Target, bacteriohemerythrin from Clostridium: MSLLIWNKMYMVGITEFDEQHKKLIVLINKLYDAMKEGDGKKVLKDILNELIEYAKYHFKSEEKYFVEFNYPEKAEHVEGHNYFRKSVSDLKNRSDEGKPVFTMELMTFLKQWLVIHSMDSDKKYGKFLNEKGVY

Starting nanobody (VHH): QVQLVESGGGLVQPRGSLRLSCAASGFTPSIYAMSWYRQAPGKEREMVSTINLFTGKRNYSDSVKGRFTISRDNAKNTVYLHMNSLKPEDTAVYYCNARLEDSSPWGQGTQVTVSS

Backbone model:
């Protein structure tokens, strides 16, 4: 049984971004399943690499739309993206240096990001873009 | 464990400016919001400003809107409170607070005194 199941509460109303948000949920579930089996540390580097790649393509896509449509809250939203980028980069560097990275702390970070950023901040840009005819 | 260290307080004349700093250390990715509170003698601690690190949203109390600005330097894990047009009523100990899932650590505070 997956920790998170995609449903309408996660939707922001832009097809491209809803599909990309599903990828984050897949990564969260992958980490959770490994932790349940005692394998959390075995997948940690792979998950961090996937999060770095997720940040590259997903945030770049959102930020492109913010510029194209002149989204009023662009600056604040990008600050949140930069915090995610910095946080994941720091965790990856710690892991590469052989320093401890606790899987529960990464899990907590990702779950909070989903709820606080994706389910709130992203829904706002979804409403804005829908008003501009983007779905 | 997250630790917070405030700095930048001091004595300032009315209509003057100060910048407070709050440096976070420890496992900082778990912090989702940081706030400034203040406590004047004999009064309850009150919220001054908050920044949500995941959304970039800022909130200010009515008493400081237009005069104070909160900002973040991610590279330094530091939040600033830029205080302008200071008034004697702003005299207080200013505390930094961080929001984590299971805790809300506080700094030790920094004194701001606006002379009359």
């Amino acid at each position: 049984m997956s920790l998170l199941i995609w449903n309408k509460m996660y939707m922001v109303g832009i097809t491209e971004f809803d599909e990309q948000h599903k990828k984050l949920i897949v990564l969260i579930n992958k980490l959770y399943d490994a932790m349940k089996e005692g394998d959390g540390k075995k997948v940690l580097k792979d998950i961090l690499n996937e999060l770095i790649e997720y940040a590259k393509y997903h945030f770049k896509s959102e930020e492109k739309y913010f510029v194209e449509f002149n989204y009023p809250e662009k600056a604040e939203h990008v600050e949140g993206h930069n915090y995610f980028r910095k946080s994941v980069s720091d965790l990856k560097n710690r892991s590469d240096e052989g320093k401890p990275v606790f899987t529960m702390e990464l899990m907590t970070f990702l779950k909070q990001w989903l709820v606080i950023h994706s389910m709130d901040s992203d829904k706002k840009y979804g409403k804005f873009l829908n008003e501009k005819g983007v779905y | 464990q997250v630790q917070l260290v405030e700095s930048g307080g001091g004595l300032v004349q009315p209509r003057g400016s100060l910048r407070l700093s709050c440096a976070a250390s420890g496992f900082t990715p778990s912090i989702y919001a940081m706030s400034w509170y203040r406590q004047a003698p004999g009064k309850e601690r009150e919220m001054v400003s908050t920044i949500n690190l995941f959304t970039g949203k800022r909130n200010y109390s009515d008493s400081v809107k237009g005069r104070f600005t909160i900002s973040r330097d991610n590279a330094k894990n530091t939040v600033y409170l830029h205080m302008n047009s200071l008034k004697p009523e702003d005299t207080a100990v200013y505390y930094c607070n961080a929001r984590l899932e299971d805790s809300s650590p506080w700094g030790q505070g920094t004194q701001v005194t606006v002379s009359s």

Residues are numbered sequentially along each chain, not by an antibody scheme. The site is almost entirely helical, formed by target residues from E76 to R94 and from E105 to K124, with F102 in a loop between them. It combines aromatic and aliphatic side chains, including Y83, L91, F109, W113 and I116, with charged ones such as E79, K86, E105 and K124.

In the starting design, the binder's CDR1 lies against target Y83, S87, L91, E105 and I116. CDR2 reaches from target E79 and Y83 to the surface around W113, and CDR3 touches target T108. Each mutant is made from the template, meaning the best design so far, and is compared with it. All structures and outcomes here are computed predictions, not measurements.

## Mutant 1: P29→S

P29→S in CDR1 leaves predicted affinity about the same. The proline rests against target S87, whereas the serine donates or accepts a hydrogen bond at target E105. A nonpolar contact seems to be traded for a polar one of similar worth, and the edit is not kept.

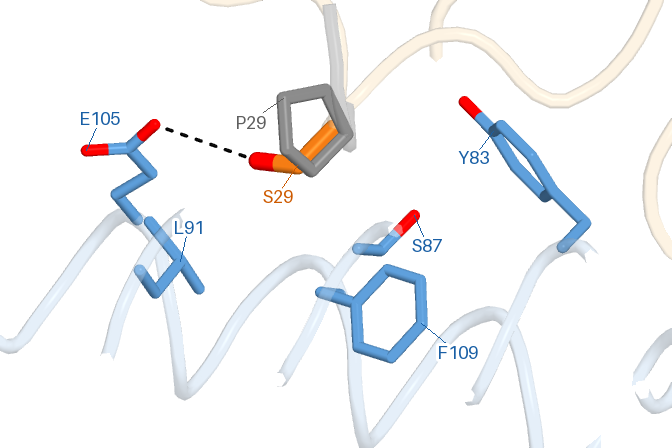
P29→S, with the old side chain in gray, the new one in orange, and target Y83, S87, L91, E105 and F109 in blue. Here and below, any dashes link polar atoms that lie close in one sampled model; only those that persist from model to model count as bonds in the text.

## Mutant 2: F27→Y

With F27→Y in CDR1, predicted binding is essentially unchanged. Both rings lie against target L91 and E105, and the tyrosine also reaches target R94 and hydrogen-bonds to E105. The new bond may do little more than repay the cost of taking water away from its partners. The template keeps F27.

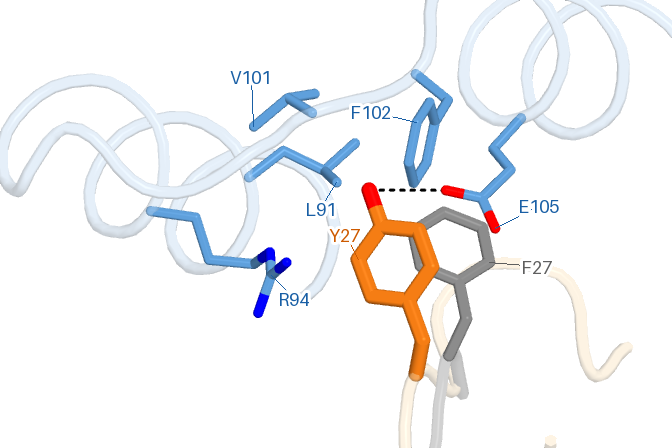
F27→Y beside target L91, R94, F102 and E105.

## Mutant 3: S30→L

S30→L in CDR1 is predicted to improve binding. The serine only grazes target Q112, while the leucine settles against target E105, T108 and F109. A larger, nonpolar side chain probably covers a stretch of helix that serine is too short to reach. This mutant becomes the template.

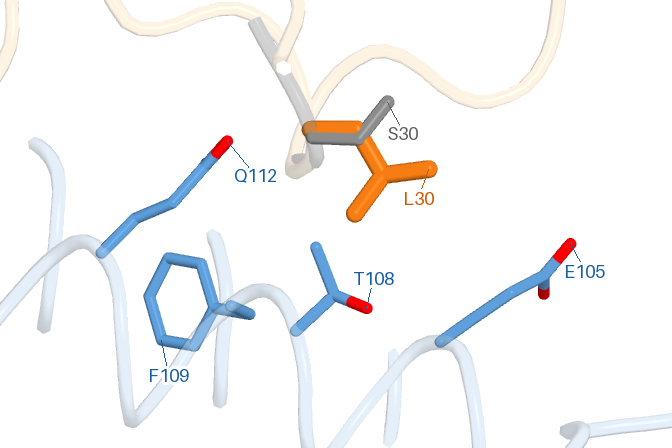
S30→L with target E105, T108, F109 and Q112.

## Mutant 4: Y32→A

After Y32→A in CDR1, predicted affinity is higher. The tyrosine leans on target I116, whereas the alanine hardly reaches target Q112 or I116. Elsewhere, binder P29 gains a backbone hydrogen bond to target Y83, while binder L30 loses its contact with target F109 and binder N74 its contact with target Y83.

Removing the bulky ring may let the loop sit more comfortably, though the contacts alone do not establish this. A32 joins L30 in the template.

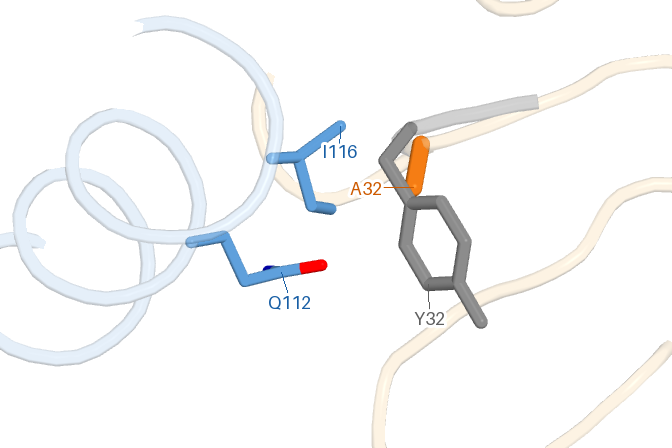
Y32→A near target Q112 and I116.

## Mutant 5: P29→S and I51→Y

Together, P29→S in CDR1 and I51→Y in CDR2 are predicted to boost binding. Position 29 gives up its backbone hydrogen bond to target Y83 and its packing against target S87 and L91, and hydrogen-bonds to target E105 instead. At position 51, isoleucine only brushes target E79, but the longer tyrosine forms a hydrogen bond with it. Binder F27 also shifts from target L91 to F102, and binder L30 gains a backbone hydrogen bond to target Q112.

Both new side chains offer a hydroxyl to a glutamate, a plausible source of the gain. P29→S alone makes little difference in mutant 1, but that is a different background, so neither edit can be given the credit. Both are carried into the template.

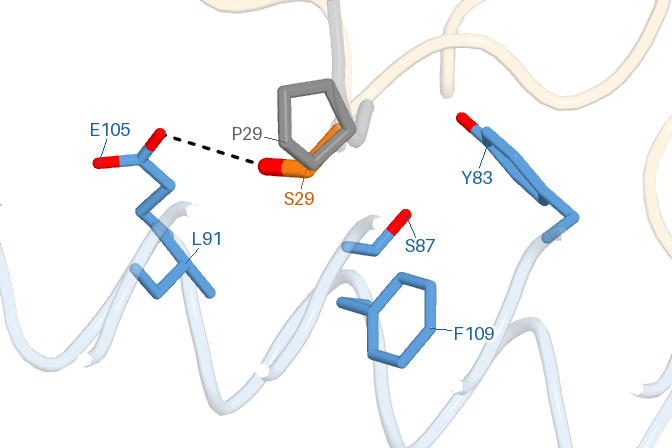
P29→S among target Y83, S87, L91, E105 and F109.

## Mutant 6: G56→S

G56→S in CDR2 is predicted to impair binding severely. The glycine makes only glancing contact with target E76, E79 and G80. The serine presses against target E76 and E79, and hydrogen-bonds to E79 and to the backbone of E76 and G80.

These added contacts do not explain the loss. The loop may need a backbone shape that glycine adopts easily, or the space may be too tight for a side chain. G56 stays.

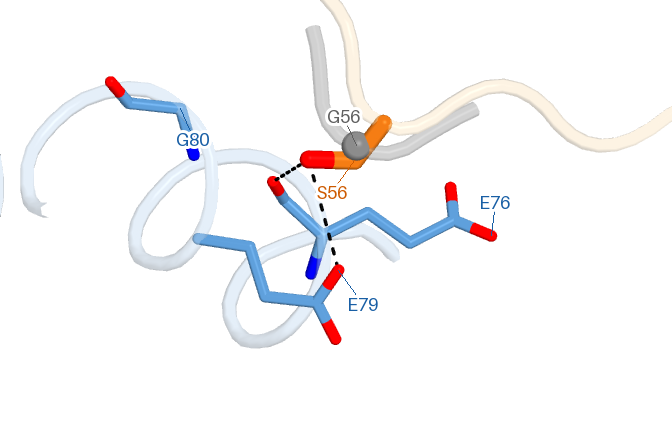
G56→S next to target E76, E79 and G80.

## Mutant 7: R99→G

With R99→G in CDR3, predicted affinity is much lower. Neither residue has a lasting contact with the target, so the effect appears to be indirect. Binder L30 loses its packing on target T108 and its backbone hydrogen bond to target Q112, and the template's hydrogen bond from framework N77 to target K86 disappears. New contacts form between binder L30 and target F109, and between binder T55 and target S121.

The arginine may support the binding loops in a way that flexible glycine cannot. The edit is dropped.

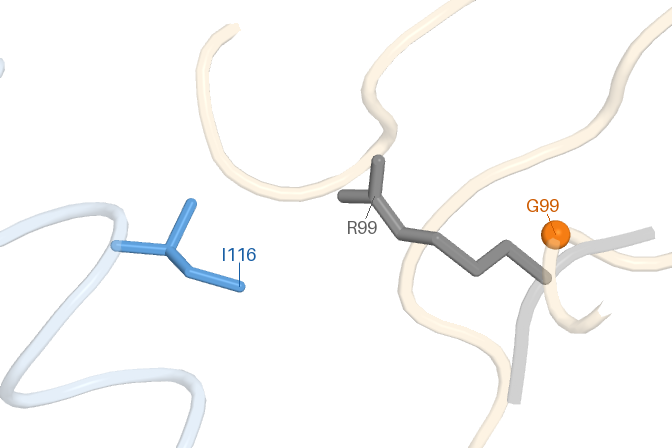
R99→G, shown with target I116.

## Mutant 8: L53→K

L53→K in CDR2 is predicted to diminish binding sharply. Lysine lies against target Y83, as leucine does. Binder R72 gains a contact with target E79, while binder N77 loses its hydrogen bond to target K86. The local contacts give no clear reason for the drop, though a charged, flexible side chain is plausibly a poorer neighbor for the aromatic ring than leucine. The template retains L53.

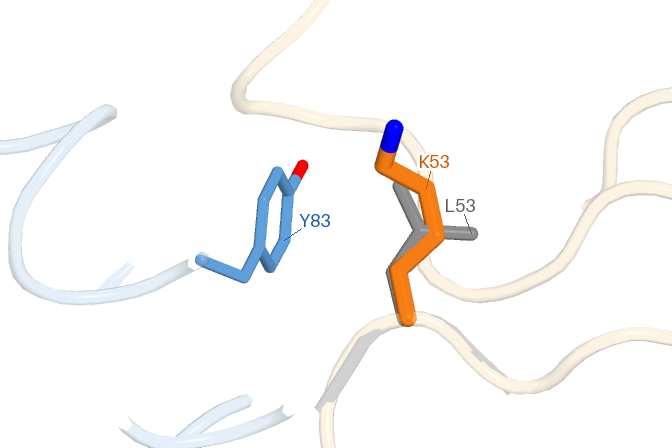
L53→K beside target Y83.

## Mutant 9: F54→S

For F54→S in CDR2, predicted affinity is far lower. The phenylalanine nestles among target Y83, F109, Q112, W113 and I116, with a backbone hydrogen bond to target H117. The serine mutant cannot be placed reliably on the target, so its contacts are unknown. A small polar side chain would presumably leave this largely hydrophobic pocket unfilled. The template is unchanged.

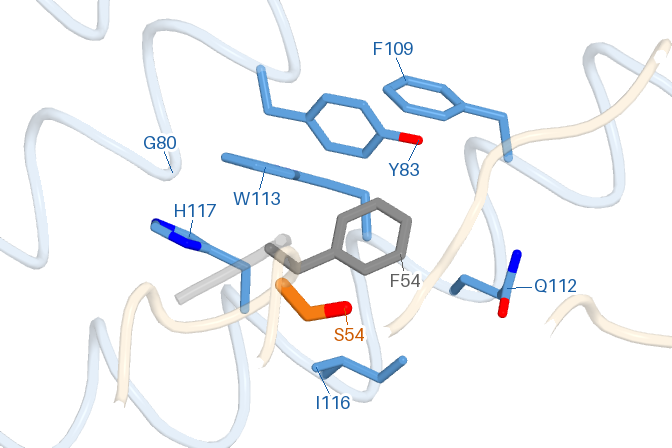
F54→S laid onto the template's pose, with target Y83, F109, Q112, W113, I116 and H117.

## Mutant 10: S29→D

S29→D in CDR1 is predicted to impair binding greatly. Serine hydrogen-bonds to target E105, but with aspartate no trustworthy binding arrangement emerges. A likely cause is that the edit replaces a hydrogen-bond donor with a negative charge beside the glutamate. S29 remains.

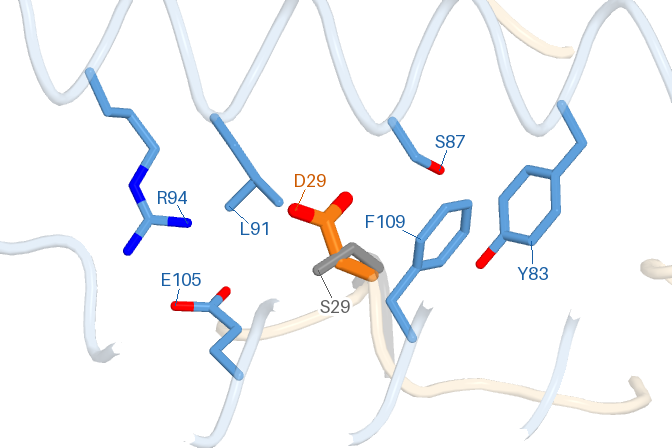
S29→D superimposed on the template's pose, with target Y83, S87, L91, R94 and E105.

## Mutant 11: L30→S

When L30→S restores the starting residue in CDR1, predicted affinity is lower. The backbone hydrogen bond to target Q112 survives, but the packing against target E105 and T108 is gone. Binder S29 gains a backbone hydrogen bond to target Y83, and binder K57 a salt bridge to target E73, apparently without making up the difference. As in mutant 3, the leucine side chain seems to matter, and it is kept.

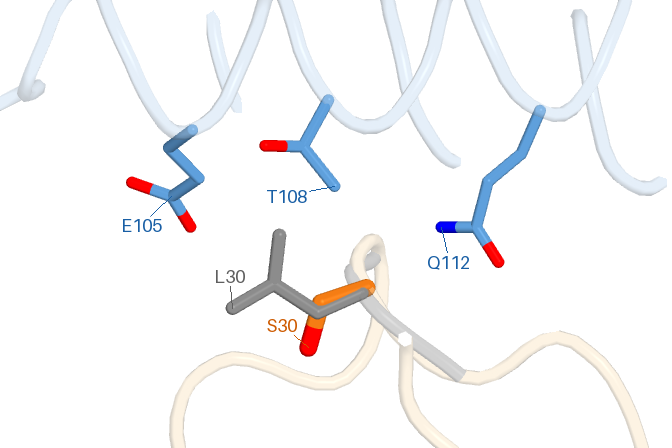
L30→S facing target E105, T108 and Q112.

## Mutant 12: F54→L and K57→N

The CDR2 pair F54→L and K57→N is predicted to diminish binding by a wide margin. Leucine keeps the contacts with target Y83, Q112, W113 and I116 and the backbone hydrogen bond to target H117, but no longer reaches target F109. Asparagine removes the positive charge that binder K57 holds near target K124, and only skims target E73, E76 and K124. Binder T55 picks up a contact with target S121.

Relieving a repulsion would normally help, so poorer filling of the pocket is a reasonable suspect, but neither edit is tested alone. Neither is kept.

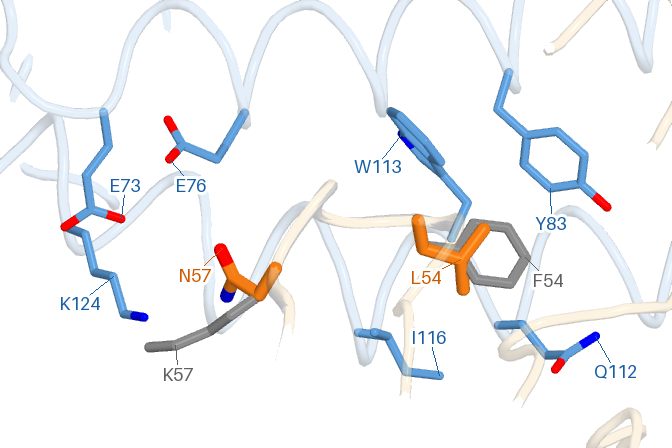
F54→L and K57→N with target E73, E76, Y83, W113, I116 and K124.

## Mutant 13: L30→R

L30→R in CDR1 is predicted to impair binding. Arginine could in principle pair with target E105, yet it makes only faint contact with target Y83, E105 and Q112. Leucine's packing on target E105 and T108 is lost, along with the backbone hydrogen bond to target Q112. The spot seems to suit a compact nonpolar group better than a long charged one, and L30 stays.

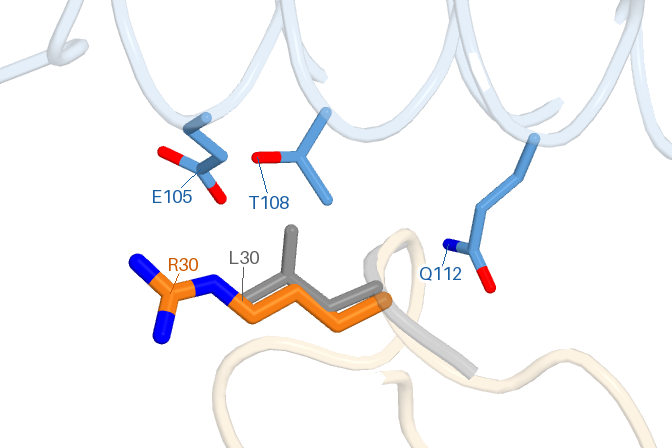
L30→R near target E105, T108 and Q112.

## Mutant 14: L30→Y

With L30→Y in CDR1, predicted affinity is much lower. Tyrosine lies against target T108, F109 and Q112, but lacks leucine's contact with target E105 and its backbone hydrogen bond to Q112. The losses spread: binder F27 leaves target F102, and the hydrogen bonds from binder T28 to target Y83 and from binder N77 to target K86 both break. The ring may be too bulky to fit without displacing the binder. The edit is not adopted.

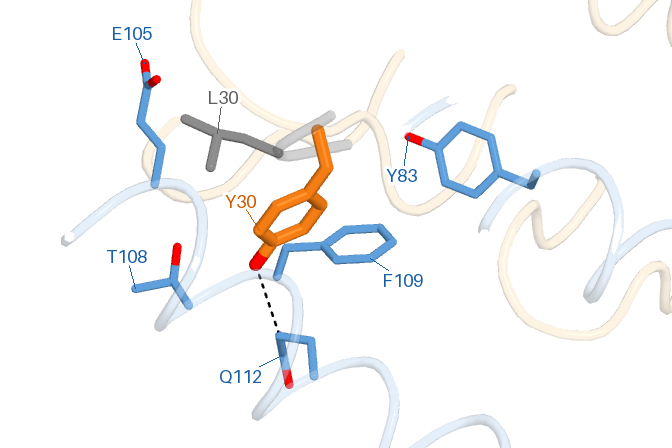
L30→Y among target Y83, E105, T108, F109 and Q112.

## Mutant 15: S29→T

S29→T in CDR1 has no appreciable effect on predicted binding. Threonine preserves the hydrogen bond to target E105 and adds packing against target S87 and L91. Its extra methyl group appears to be tolerated without bringing a clear benefit, so the template keeps serine.

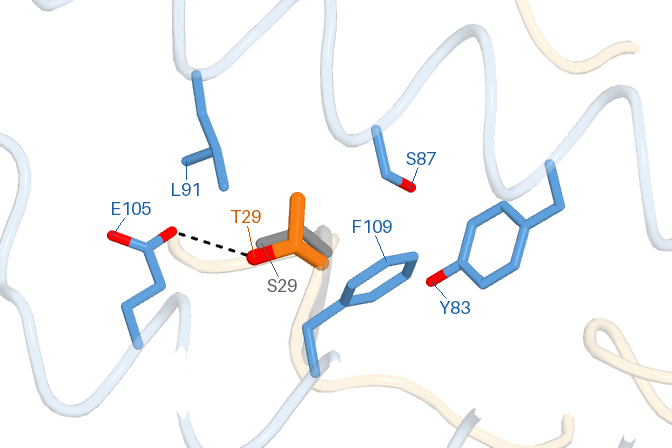
S29→T with target Y83, S87, L91, E105 and F109.

## The final design

The best design overall is mutant 5, which carries P29→S, S30→L, Y32→A and I51→Y. Its predicted affinity is much higher than that of the starting nanobody, and its interface is modelled with confidence.

Final sequence: QVQLVESGGGLVQPRGSLRLSCAASGFTSLIAAMSWYRQAPGKEREMVSTYNLFTGKRNYSDSVKGRFTISRDNAKNTVYLHMNSLKPEDTAVYYCNARLEDSSPWGQGTQVTVSS

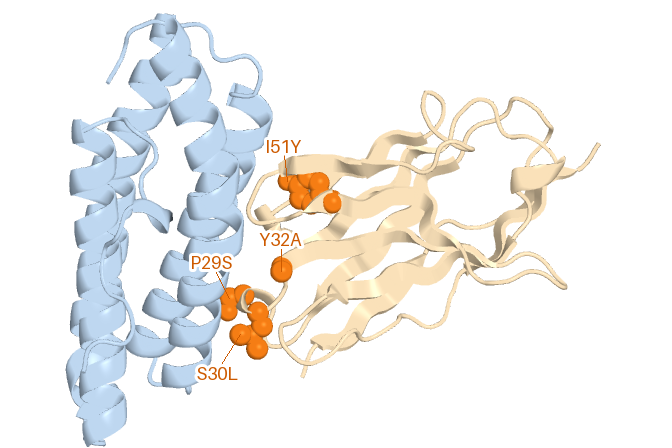
The whole final complex, with the target in pale blue, the binder in pale orange, and the side chains that differ from the start as orange spheres.

## What this target wants from a binder

The predictions favor an interface carried mainly by CDR1 and CDR2. In CDR2, they favor an aromatic F54 in the pocket lined by target Y83, F109, W113 and I116, a nonpolar L53 against target Y83, and glycine at 56. Binder Y51 and R58 meet target E79 with a hydrogen bond and a salt bridge, although their separate contributions are untested.

In CDR1, they favor a medium-sized aliphatic side chain at 30, against target E105 and T108, where leucine outperforms serine, arginine and tyrosine. Alanine is preferred to tyrosine at 32. Position 29 accepts serine or threonine as a partner for target E105, with proline doing about as well in the starting background, where position 27 also takes either phenylalanine or tyrosine. Backbone hydrogen bonds tie this loop to target Y83 and Q112, and the binder's framework residues N74 and N77 engage target K86.

The predictions disfavor a negative charge at binder position 29, a positive one at 30 or 53, a small polar residue at 54, and even a serine side chain at 56. They also favor keeping R99 over glycine, although it has no steady contact of its own. Added contacts alone are a poor guide here: the designs predicted to bind best appear to be those that cover the nonpolar surface while letting the loops stay seated.